# Side-chain swaps in an antibody against a LysR-family regulator

The starting design is an antibody Fv that sits along the helices of a LysR-family helix-turn-helix protein from Thermoactinomycetaceae. All structures and outcomes here are computed, with no experimental check.

Target: MEIYQLRYFLTIVKCKNFTKAAKQLHITQPALSKQMKCLEEEMRQKLLLRTRKGVQLTPEGKLLKKHAETILMEVEKVNQYIKKESV

Starting design: VH: EVQLVESGGGLVQPGGSLRLSCAASGFTFSYAFVHWVRQAPGKGLEWVAKITPAYDSAYYADSVKGRFTISADTSKNTAYLQMNSLRAEDTAVYYCSRGGSSSSRLLMAYWGQGTLVTVSS VL: DIQMTQSPSSLSASVGDRVTITCRASQDIYNFLAWYQQKPGKAPKLLIYSADSLKSGVPSRFSGSRSGTDFTLTISSLQPEDFATYYCQQDYSNYVYTFGQGTKVEIK

Numbering runs sequentially along each chain, and residues without a VH or VL label are the target's. VH Y55 lies against L10 and L72, VH R105 forms a salt bridge with E76, and VL F32 rests on K77 and Y81. Each candidate is built from, and compared with, the best design so far.

## VH T52->I

What does isoleucine do in this CDR-H2 position?

Prediction: The candidate comes out ahead, and the swap stays. Neither side chain holds a steady target contact, so the cause is unclear, though VL F32 gains packing on Q80.

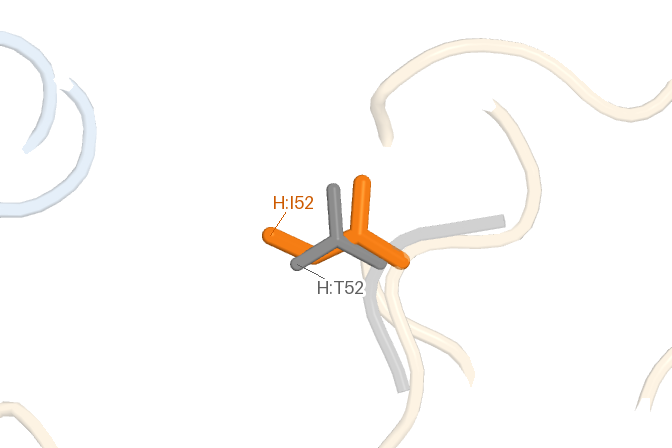
VH T52->I, with no target residue near enough to draw; close-ups show old side chains in gray, new in orange and target residues in blue. In every panel, a dashed line is a polar contact in that particular model; only those that persist from model to model count as bonds in the text.

## VH A54->K

How does lysine fare in place of this CDR-H2 alanine?

Prediction: It falls far behind. Alanine only grazes T11, K14 and Q24, and with lysine the antibody has no reliable placement. A long, positive side chain may be crowded here or repelled by K14.

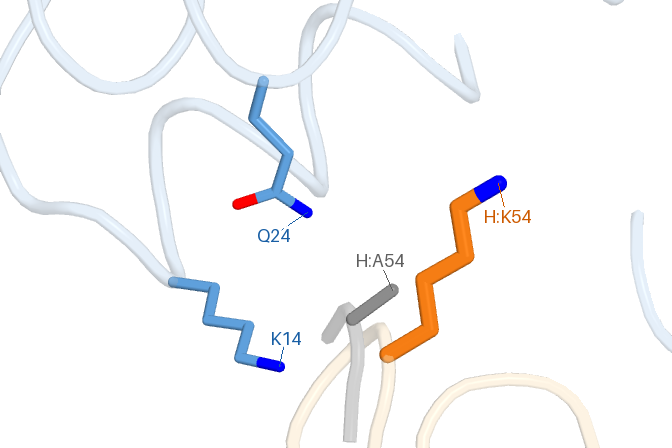
VH A54->K with target K14 and Q24.

## VL N94->Y

What happens with a ring at this CDR-L3 site?

Prediction: The candidate comes out far behind. Asparagine packs on M73 and hydrogen-bonds to E74 and K77. Tyrosine leaves the binding mode uncertain, perhaps because it is too bulky to keep those bonds.

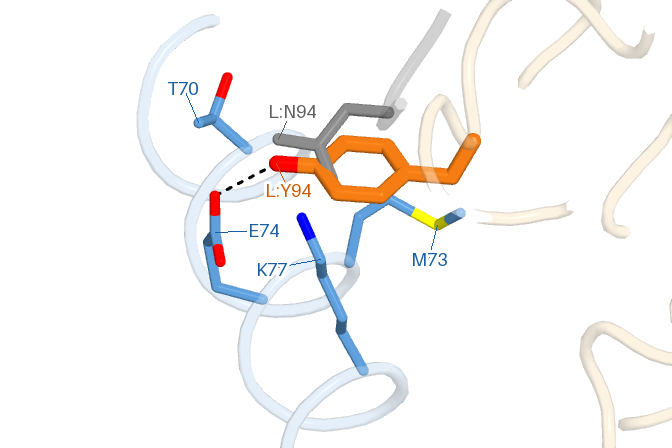
VL N94->Y with target M73, E74 and K77.

## VH S102->R

How does arginine compare with serine in CDR-H3?

Prediction: The two finish about level, so serine stays. Serine's hydrogen bond to E85 gives way to glancing contact with E76 and E85, without a salt bridge. VH S104 gains packing on V87, but VL bonds to Q80 and T70 disappear.

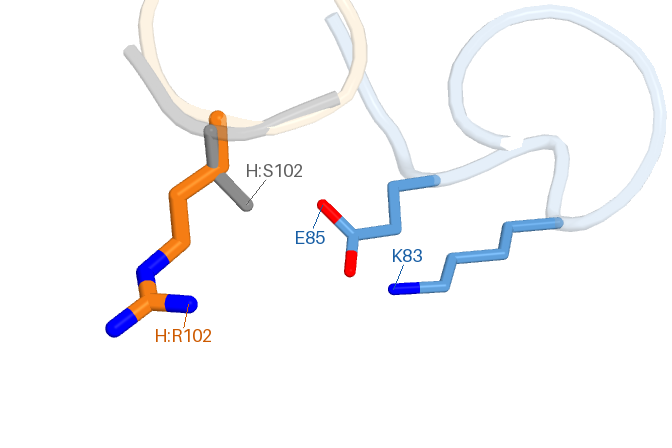
VH S102->R with target K83 and E85.

## VH Y55->N

What does a smaller polar residue do here in CDR-H2?

Prediction: It lands far behind. Tyrosine packs on L10 and L72, while asparagine yields no dependable pose. These leucines probably need a broad nonpolar surface against them.

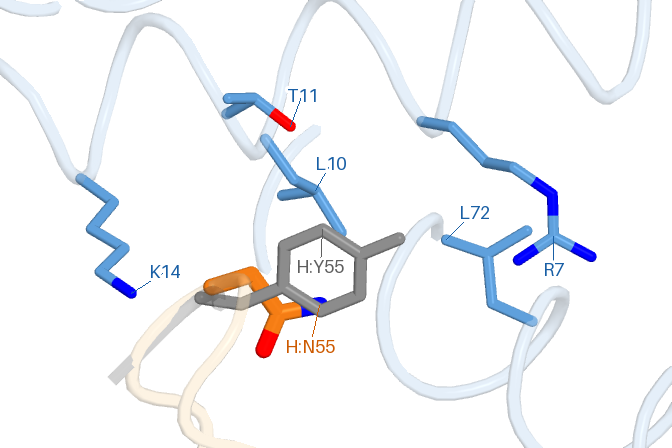
VH Y55->N with target L10 and L72.

## VH Y59->W

How does a larger ring fare in CDR-H2?

Prediction: Tryptophan comes out ahead and is kept. Both rings pack on M73, and the broader one may cover the methionine better, although VL F32 loses its contact with Q80.

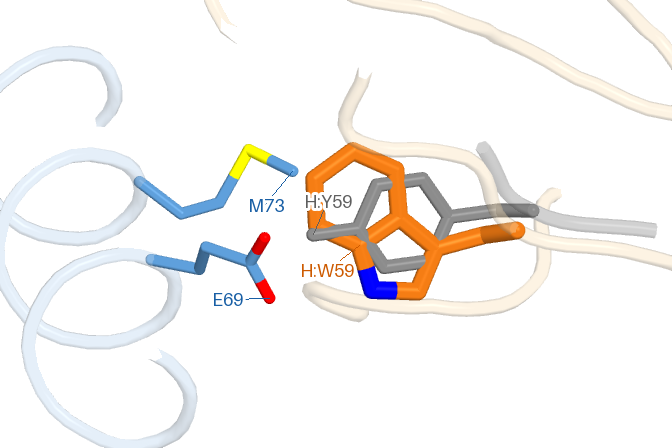
VH Y59->W with target E69 and M73.

## VH F33->Y

What does an added hydroxyl do in CDR-H1?

Prediction: The candidate moves ahead and becomes the best design so far. The contacts do not explain why: phenylalanine packs on M73, whereas tyrosine merely brushes M73 and E76. VH F29 gains packing on Q24, but some packing on K77 and Q80 is lost.

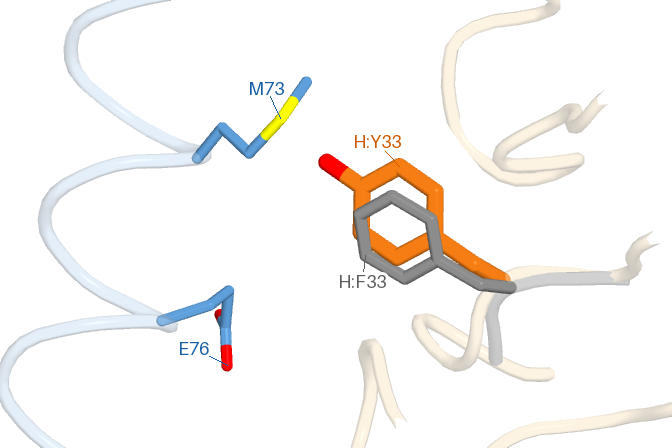
VH F33->Y with target M73 and E76.

## VH W59->K + VL N31->D + VL S53->Y

How do these swaps across both chains fare together?

Prediction: They come out far behind, with no trustworthy pose. Beforehand, VH W59 packs on E69 and M73, VL N31 packs on Y81, and VL S53 skims K84. Losing the ring over M73 could matter, but no swap is isolated.

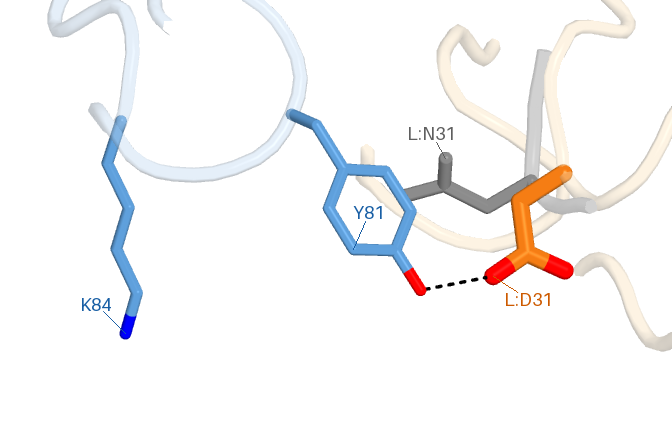
VL N31->D with target Y81 and K84.

## VH S103->N

What happens when this CDR-H3 serine becomes an amide?

Prediction: The candidate falls behind. Serine packs on N79, K83 and E85, and bonds to E85's side chain and backbone. Asparagine still touches E85 but bonds to the K83 backbone instead, apparently a poor trade in this version of the loop.

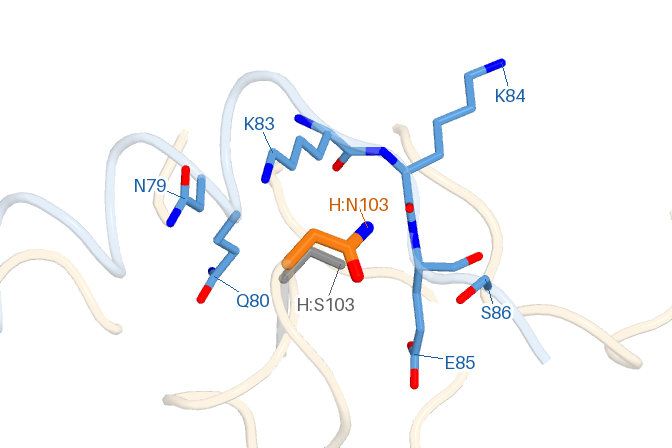
VH S103->N with target N79, K83 and E85.

## VH Y33->R + VH R105->I + VL Y92->F

What comes of moving an arginine and removing a hydroxyl?

Prediction: This set ends up far behind, with no convincing placement. Isoleucine cannot keep VH R105's salt bridge to E76, though it removes a positive charge near R7. VH Y33 had only light contact, and VL Y92 bonded to K77 through its backbone. The lost bridge is a plausible but unproven cause.

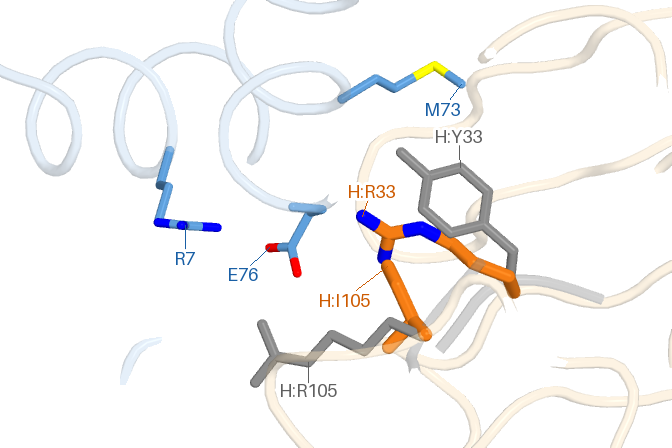
VH R105->I + VH Y33->R with target R7, M73 and E76.

## VH L106->I

Does the branching of this CDR-H3 side chain matter?

Prediction: The candidate comes out about even, and leucine remains. Packing shifts from M73 and E76 to E76, K77, Q80 and Y81. Other contacts appear, including VH I52 on M73, but losing the VH S102 bond to E85 and the VL D91 bond to Q80 may offset them.

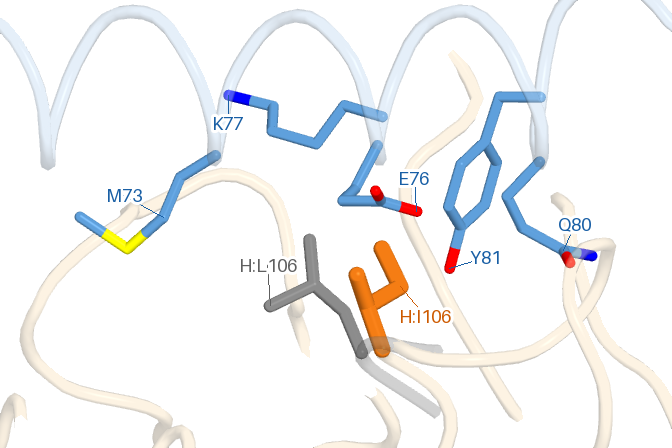
VH L106->I with target M73, E76, K77, Q80 and Y81.

## VL K55->R

How do these positive side chains compare in CDR-L2?

Prediction: Neither pulls ahead, so lysine stays. Both pack on V87, presumably through their similar hydrocarbon stems.

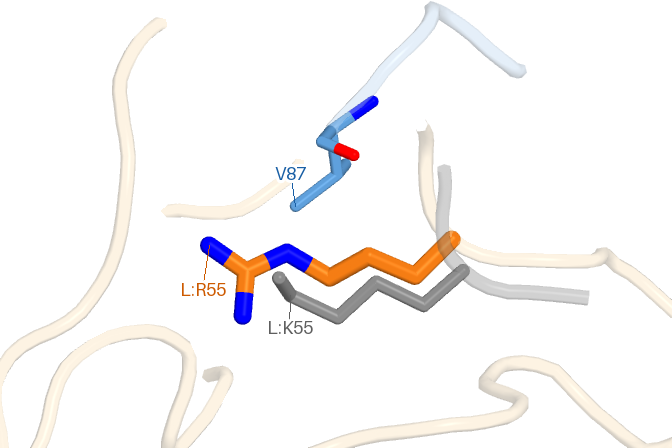
VL K55->R with target V87.

## VH F29->D + VL F32->Y + VL D91->N

What do these changes to CDR-H1, CDR-L1 and CDR-L3 bring?

Prediction: The combination comes out ahead and carries forward. VL Y32 keeps the packing on K77 and Y81, adds Q80, and hydrogen-bonds to the K77 backbone, which phenylalanine's ring cannot do. Meanwhile, VH D29 gives up contact with Q24, and VL N91 loses the bond to Q80. Tyrosine may drive the gain, but it is never tried alone.

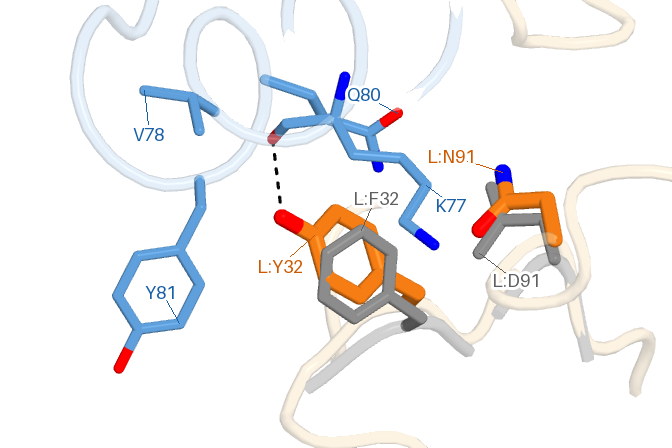
VL F32->Y + VL D91->N with target K77, Q80 and Y81.

## VH S103->N + VH L106->M + VH A109->I

How does CDR-H3 respond to these swaps together?

Prediction: The candidate finishes ahead, and all are kept. VH N103 adds bonds to the backbones of K83 and E85, VH M106 retains leucine's packing on E76, K77 and Q80, and VH I109 packs on V87, which alanine hardly reached. VL N91 now bonds to Q80, while VL D52 loses its salt bridge with K84. Asparagine alone fell behind earlier, so either its surroundings matter or the other swaps outweigh it.

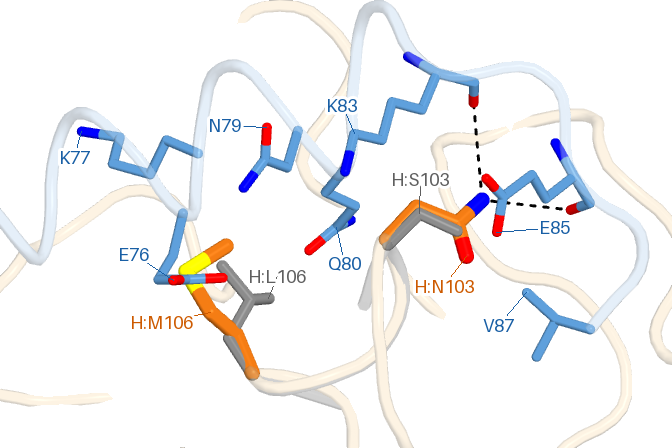
VH S103->N + VH L106->M with target E76, K77, Q80, K83 and E85.

## VH I52->Y + VH Y55->D + VH S102->D

What follows from relocating a tyrosine and adding aspartates?

Prediction: The design drops far behind. VH 52 loses the packing on M73 that isoleucine has by now. VH D55 still touches L10 but loses L72 and a hydrogen bond to R7, and VH D102 loses the bond to E85. The result echoes VH Y55->N, though the blame cannot be divided.

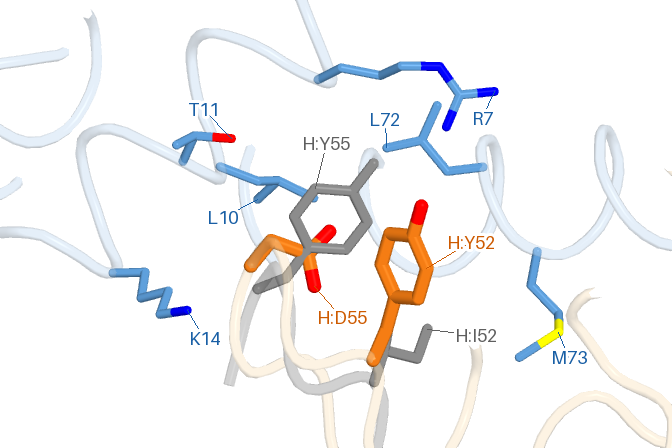
VH Y55->D + VH I52->Y with target R7, L10, L72 and M73.

## What this target wants

The best design overall carries VH F29->D + F33->Y + T52->I + Y59->W + S103->N + L106->M + A109->I and VL F32->Y + D91->N. It comes out far ahead of the start, with a confidently predicted interface.

Final design: VH: EVQLVESGGGLVQPGGSLRLSCAASGFTDSYAYVHWVRQAPGKGLEWVAKIIPAYDSAWYADSVKGRFTISADTSKNTAYLQMNSLRAEDTAVYYCSRGGSSNSRMLMIYWGQGTLVTVSS VL: DIQMTQSPSSLSASVGDRVTITCRASQDIYNYLAWYQQKPGKAPKLLIYSADSLKSGVPSRFSGSRSGTDFTLTISSLQPEDFATYYCQQNYSNYVYTFGQGTKVEIK

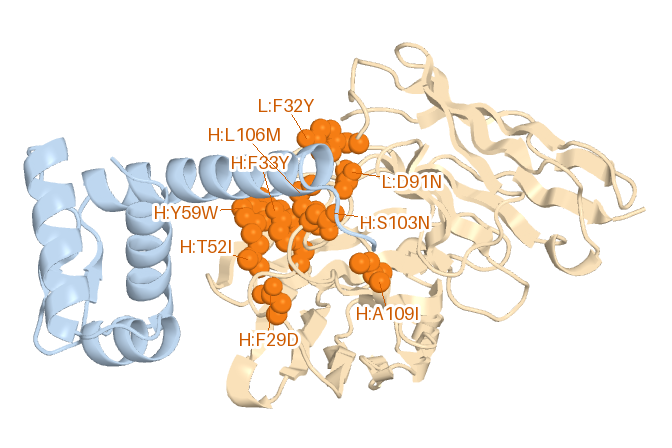
The whole final complex, with the target pale blue, the binder pale orange and side chains that differ from the start as orange spheres.

The predictions favor aromatic cover for the target's nonpolar patches: VH Y55 on L10 and L72, and VH W59 on M73, with VH I52 alongside. They also favor tyrosine at VH 33, for unclear reasons, a small residue at VH 54, and compact, polar VL N94 beside E74.

Less firmly, since the evidence comes from combined swaps, they favor VH R105 paired with E76, VL Y32 against K77 and Y81, and nonpolar side chains at VH 106 and 109 against the helix and V87. VH 103 contributes hydrogen bonds near E85, with the better residue possibly depending on its neighbors.

The swaps to avoid are those that shrink VH Y55 to a polar residue, put lysine at VH 54 or place a bulky ring at VL 94.